The target is a carboxymuconolactone decarboxylase family protein from the Terrabacteria group.

Target sequence: MVQLTDGVLFGDVWRREGLSPRDRSLITVSVLAATYRPEQLNSHLRLALENGLTRDELVEALTHLAFYAGWPSGMGALTQLKAILDAEAK

Starting nanobody, numbered sequentially along its chain: QVQLQESGGGLVQAGGSLRLSCAASGSLSDVLWLGWYRQAPGKQRELVAAIVLETTLHYANSVKGRFTISRDNAANTVYLQMNSLKPEDTAVYYCNVVKLDEEGEIEEYWGQGTQVTVSS

Predicted starting complex, target first:
């Protein structure tokens, strides 16, 4: 089940021209932050950086989201981003 | 536990300047959010400015170009420099900190507030 979903998601949906990988990462991190999925959120924040989103853009997105999805979701997402940034500073 | 103490409020004429300070009793390490909020009588508390993840700055549109948030790590203090003040800036100003404790849990702290009154 998971491999079939990943095959369609990453083999087709992510490769479609209608949205850039950057824009798709913005959608993905927003959904994962709002639905409180910290492990998946951490990996997709890393992917978002690889797809051309800057740290400042991610902070802006997560700040924006905090006012729609709720403060705990926003601060939880910033916690995950902080963990990534702290690991990179090593 | 962190305690926050604001200072620097007062009465000032329109066009004047004030600098608010928010002194923390403990280290401001592992900070997610350092913010200044304000609340005018009869209105909801609104965000004025924030430092997010130590470096990203956010300002409300109503204060952009007039207010500057900053911090002094050695003093464990957050500042709000307020220039070109308008009567509409009259409010109680609150300092807010969101951080992680030693166990990685989110903690939120608020100061007691400092009154800023801008006369026309």
């Amino acid at each position: 089940m998971v491999q079939l979903t990943d095959g369609v998601l990453f083999g087709d949906v992510w490769r479609r021209e209608g949205l850039s990988p950057r824009d798709r990462s913005l959608i993905t991190v927003s959904v994962l932050a709002a639905t409180y999925r910290p492990e998946q959120l951490n990996s997709h924040l890393r992917l978002a950086l690889e797809n051309g989103l800057t740290r400042d853009e991610l902070v802006e997105a997560l700040t924006h989201l905090a006012f729609y999805a709720g403060w705990p979701s926003g601060m939880g997402a910033l916690t995950q981003l902080k963990a990534i940034l702290d690991a990179e500073a090593k | 536990q962190v305690q926050l103490q604001e200072s620097g409020g007062g009465l000032v004429q329109a066009g004047g300047s004030l600098r608010l300070s928010c002194a923390a009793s403990g280290s401001l390490s592992d900070v997610l959010w350092l913010g200044w909020y304000r609340q005018a009588p009869g209105k909801q508390r609104e965000l004025v400015a924030a430092i997010v993840l130590e470096t990203t700055l956010h300002y409300a549109n109503s204060v952009k170009g007039r207010f500057t948030i900053s911090r002094d790590n050695a003093a464990n203090t957050v500042y709000l420099q307020m220039n070109s003040l308008k009567p509409e800036d009259t409010a109680v100003y609150y300092c807010n900190v969101v951080k992680l404790d030693e166990e990685g849990e989110i903690e939120e702290y608020w100061g007691q507030g400092t009154q800023v009154t801008v006369s026309s």

Every structure and binding effect here is a computed prediction, not a measurement.

The first mutant puts W33F and V98F into the nanobody, and the modelled interaction is about as strong as before. Both phenylalanines keep their predecessors' packing against target W71 and M75, although position 33 loses target T63. The starting design remains the running best.

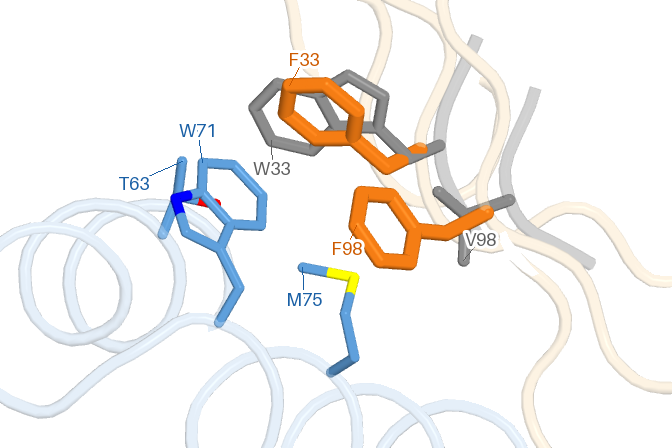
W33F and V98F beside target T63, W71 and M75, with old side chains in gray, new ones in orange and target residues in blue. Throughout, dashed lines are the polar contacts of just the one model drawn; the text goes by what most predictions agree on, which may be fewer bonds.

With L32Y and L53T, the modelled interaction gets much weaker. Both original leucines lie against target L78 and K82, and binder L53 also reaches target L81. The mutant cannot be placed reliably, so its contacts are unknown, but changing the size and polarity of both side chains may spoil that hydrophobic fit.

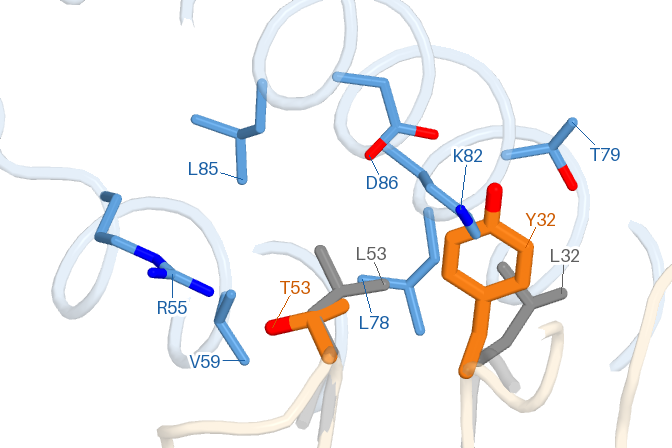
L32Y and L53T overlaid on the earlier pose, near target L78, K82 and L85.

Next come L57H and V98N, whose predicted effect is positive. Binder L57 only grazes target E60, and the histidine makes no lasting contact. In CDR3, N98 keeps the valine's packing against target W71 and M75 and adds a hydrogen bond to W71. That bond is a plausible source of the gain, though neither substitution is tested alone. Both carry forward into the running best.

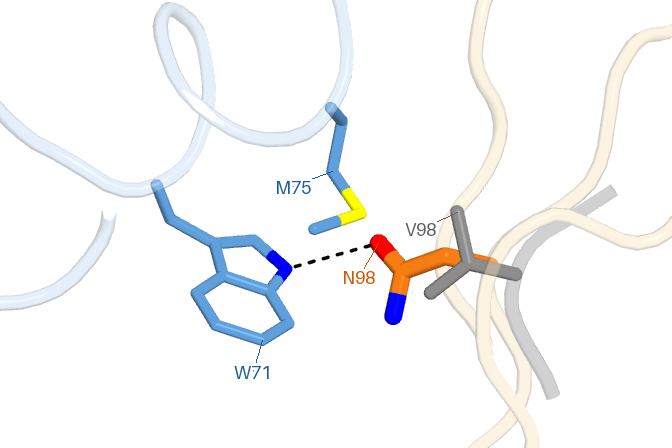
V98N beside target W71 and M75.

Pairing V52R with I106D has a large negative predicted effect. In the running best, V52 sits against target V59 and L78, and binder I106 against target M75. No dependable pose emerges, perhaps because these greasy surfaces offer a charged side chain little in return for shedding its water.

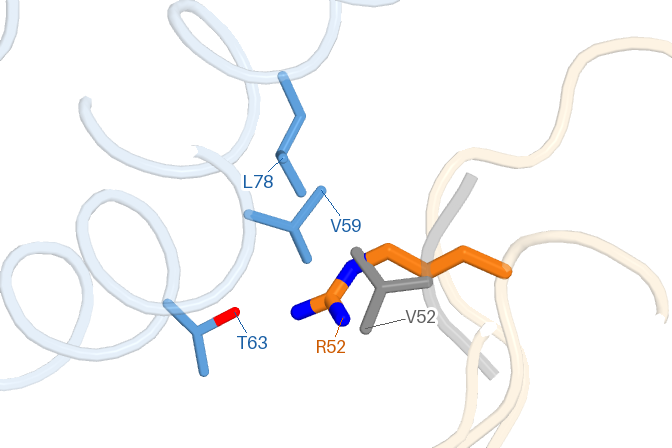
V52R overlaid on the earlier pose, near target V59, T63 and L78.

The N98V and I106E mutant weakens the modelled interaction. Returning to valine preserves packing on target W71 and M75 but removes the hydrogen bond to W71. The glutamate still touches target M75 and gains a hydrogen bond to target T79. Trading one hydrogen bond for another, it seems, need not come out even.

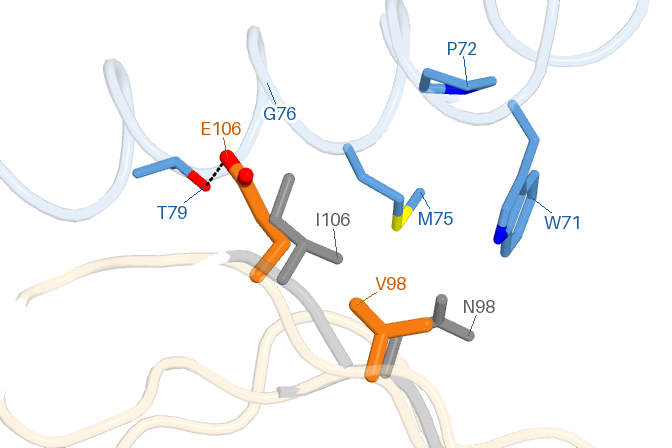
N98V and I106E with target W71, M75 and T79.

V52K with N96Y leaves the modelled interaction far weaker, with no trustworthy pose. Binder N96 only brushes target W71, whereas binder V52 packs against target V59 and L78. Like arginine, lysine would bring a long, charged chain to that nonpolar spot, though the bulky tyrosine may also contribute.

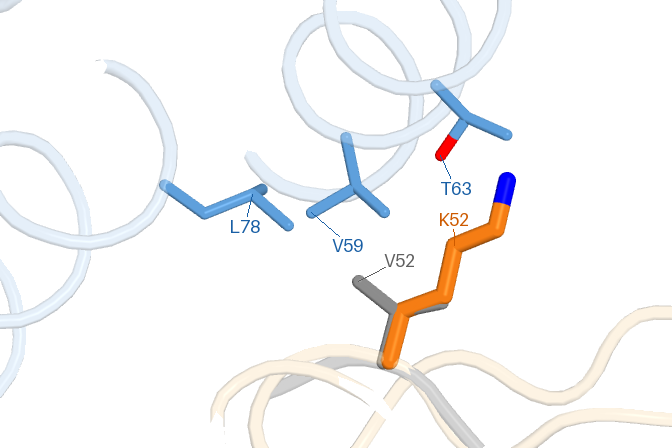
V52K overlaid on the earlier pose, near target V59, T63 and L78.

For T56I and L100F, the predicted effect is strongly negative. Binder T56 hydrogen-bonds to target D56 and rests on target V59, while binder L100 meets target T79. Isoleucine has no hydroxyl to offer, and phenylalanine may be too large, but without a reliable pose both explanations are guesses.

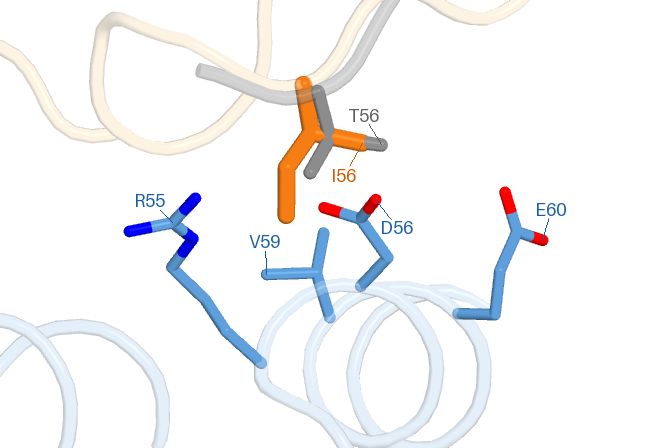
T56I overlaid on the earlier pose, near target D56 and V59.

The modelled interaction also gets much weaker with W33K and I106L, and the binder's placement becomes uncertain. Binder W33 spans target T63, W71 and M75, the last of which also touches binder I106. Replacing a broad aromatic ring with a flexible, charged chain looks like the more disruptive substitution.

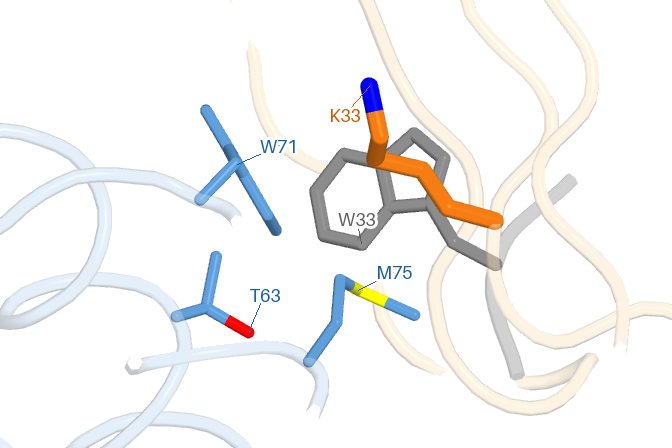
W33K beside target T63, W71 and M75.

L32M and N98D together have a sharply negative predicted effect, leaving no clear pose. In the running best, L32 contacts target M75, L78 and K82, a fit that unbranched methionine may not reproduce. Aspartate keeps the shape of binder N98 but would put a charge against target W71 and M75, and its side chain cannot donate a hydrogen bond.

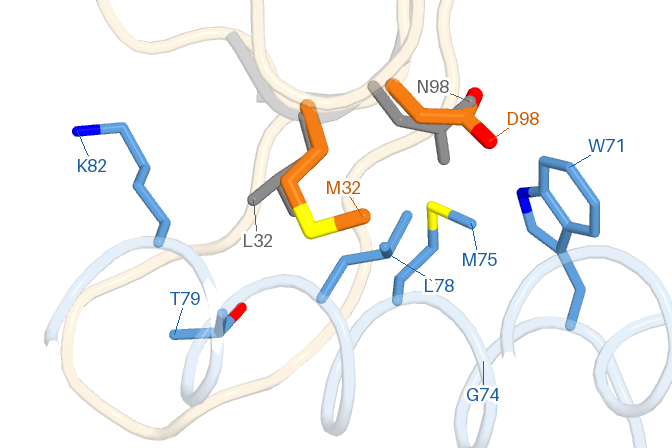
L32M and N98D overlaid on the earlier pose, near target W71, M75, L78 and K82.

Combining W33F with I106V makes the modelled interaction weaker. Position 33 again loses target T63, while the valine still reaches target M75, and binder L53 gains a backbone hydrogen bond to target R55. Shrinking two side chains around target M75 may loosen the packing. In the first mutant, the larger residue at binder position 98 may have offset W33F.

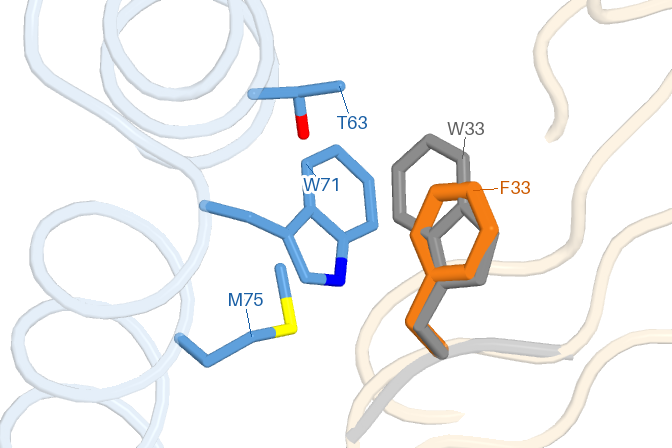
W33F beside target T63, W71 and M75.

The mutant carrying L32N and L53M has a much weaker modelled interaction and no convincing pose. It replaces both leucines that cover target L78 and K82. Polar asparagine seems a poor match for that surface, although its effect cannot be separated from the methionine's.

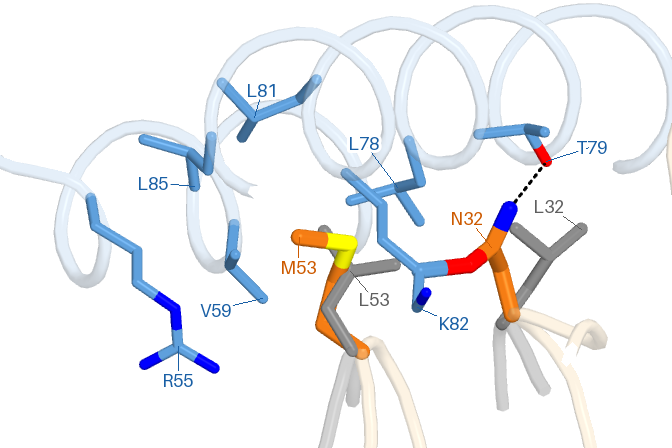
L32N and L53M with target L78, L81 and K82.

With N96P and N98D, the predicted effect is large and negative. Binder N96 makes only glancing contact with target W71, to which binder N98 is hydrogen-bonded. The new contacts cannot be read with confidence. Aspartate at 98 falls under suspicion again, but proline could also distort the backbone at the base of CDR3.

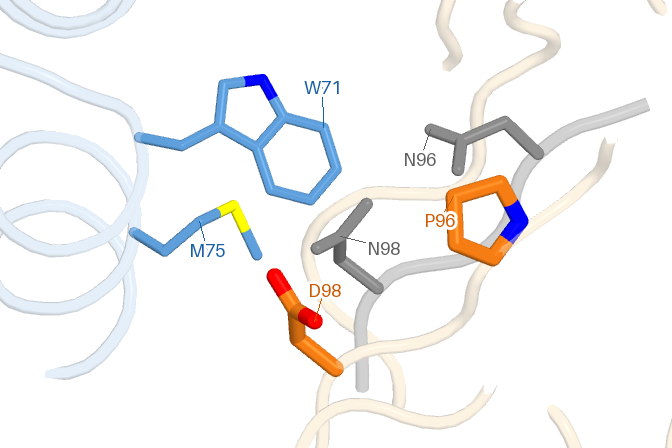
N96P and N98D beside target W71 and M75.

E54D and H58M, both in CDR2, make the modelled interaction stronger. Position 54 has no stable target contact before or after. Binder H58 merely skims target E60, whereas methionine packs against target V59, E60 and T63. A flexible, nonpolar chain settling along this helix probably explains the gain, though the two substitutions are not tested separately. Both join the running best.

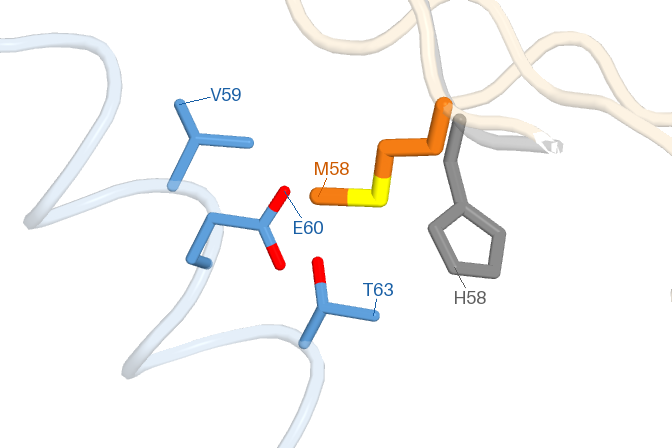
H58M beside target V59, E60 and T63.

Adding S29D and I106V has an essentially neutral predicted effect. Neither residue at 29 holds a target contact, valine retains the packing on target M75, and binder T55 now touches target R55. Valine at 106 therefore appears tolerable here, with binder W33 intact. The running best is unchanged.

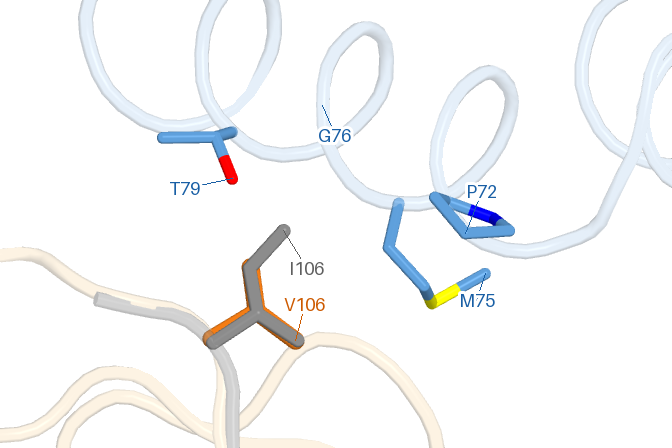
I106V with target P72, M75, G76 and T79.

When L32W is paired with W33Y, the modelled interaction weakens greatly. Binder L32 now nestles among target M75, L78, T79 and K82, where tryptophan may be too bulky. Tyrosine may also cover target T63, W71 and M75 less well than binder W33 does. There is no reliable pose to check either idea against.

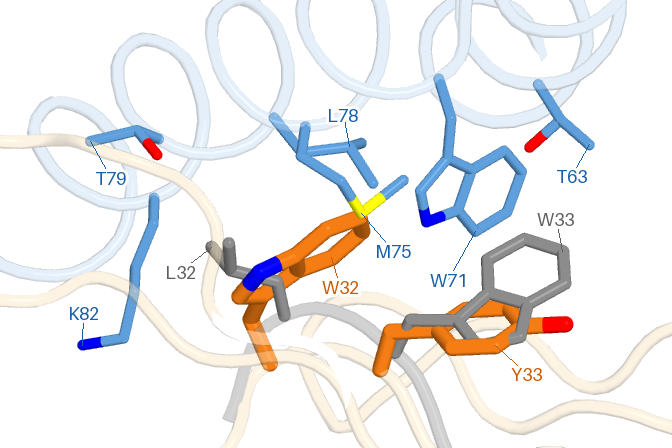
L32W and W33Y overlaid on the earlier pose, near target T63, W71, M75 and L78.

The predicted effect of I106Y and E108D is heavily negative, and the pose is again uncertain. Binder I106 rests on target M75, while binder E108 hardly reaches target W71. Crowding by the tyrosine ring is one possible cause, though the shortened acidic side chain may matter too.

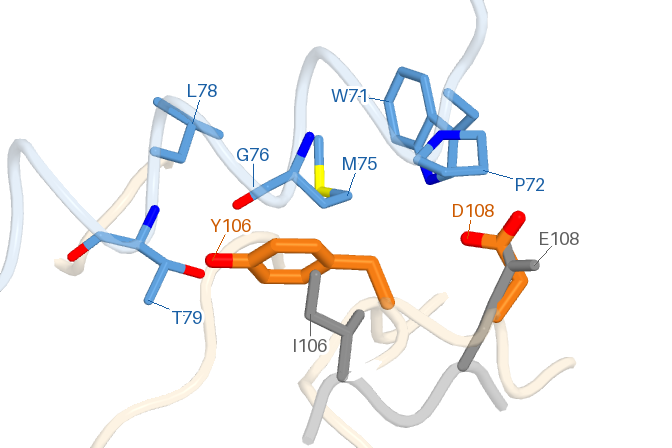
I106Y and E108D overlaid on the earlier pose, near target W71, M75 and T79.

L32F with V52M gives a far weaker modelled interaction and no dependable placement. Both original residues pack against target L78, with binder V52 also meeting target V59. Both replacements are hydrophobic but larger, which suggests that shape matters here as well as greasiness.

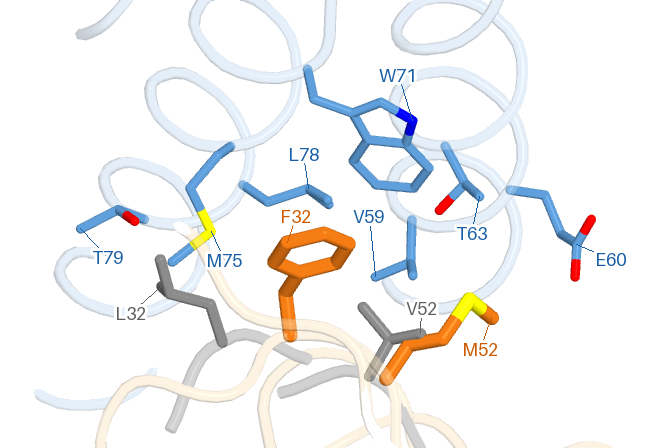
L32F and V52M with target V59, M75 and L78.

The overall best design carries E54D, L57H, H58M and V98N. Its modelled interaction is much stronger than the starting nanobody's, and its interface is predicted with moderate confidence.

Final sequence: QVQLQESGGGLVQAGGSLRLSCAASGSLSDVLWLGWYRQAPGKQRELVAAIVLDTTHMYANSVKGRFTISRDNAANTVYLQMNSLKPEDTAVYYCNVNKLDEEGEIEEYWGQGTQVTVSS

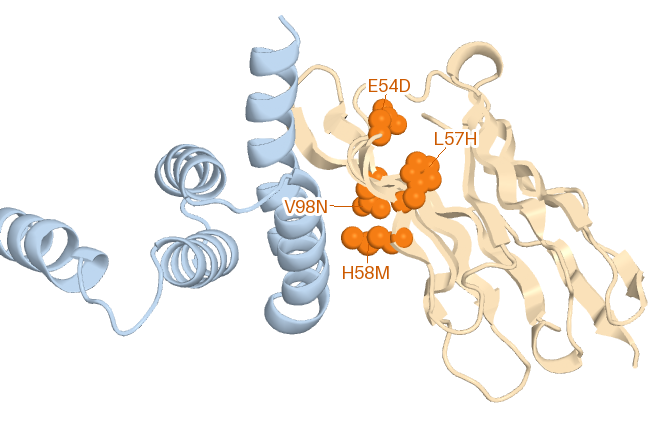
The final complex, with the target in pale blue, the binder in pale orange and side chains that differ from the start as orange spheres.

The predictions favor a binder that covers this target's helices with closely fitted, mostly nonpolar side chains. Around target L78, that means leucines at binder positions 32 and 53 and a compact valine at 52. Around target W71 and M75, they favor tryptophan at binder position 33, a neutral, hydrogen-bonding asparagine at 98, and isoleucine at 106, with valine apparently tolerated when W33 stays. Binder M58 extends the packing over target V59, E60 and T63, and binder L100 covers target T79. The best design also keeps a hydrogen bond from binder T56 to target D56 and a salt bridge from binder D30 to target K82.

The predictions disfavor mutants that put a charge at binder position 33, 52, 98 or 106, introduce an aromatic ring at 100 or 106, or replace L32, V52 or L53 with any of the residues tried. Because every substitution comes with a partner, these preferences are firmest where different mutants agree, as they do at positions 32 and 52.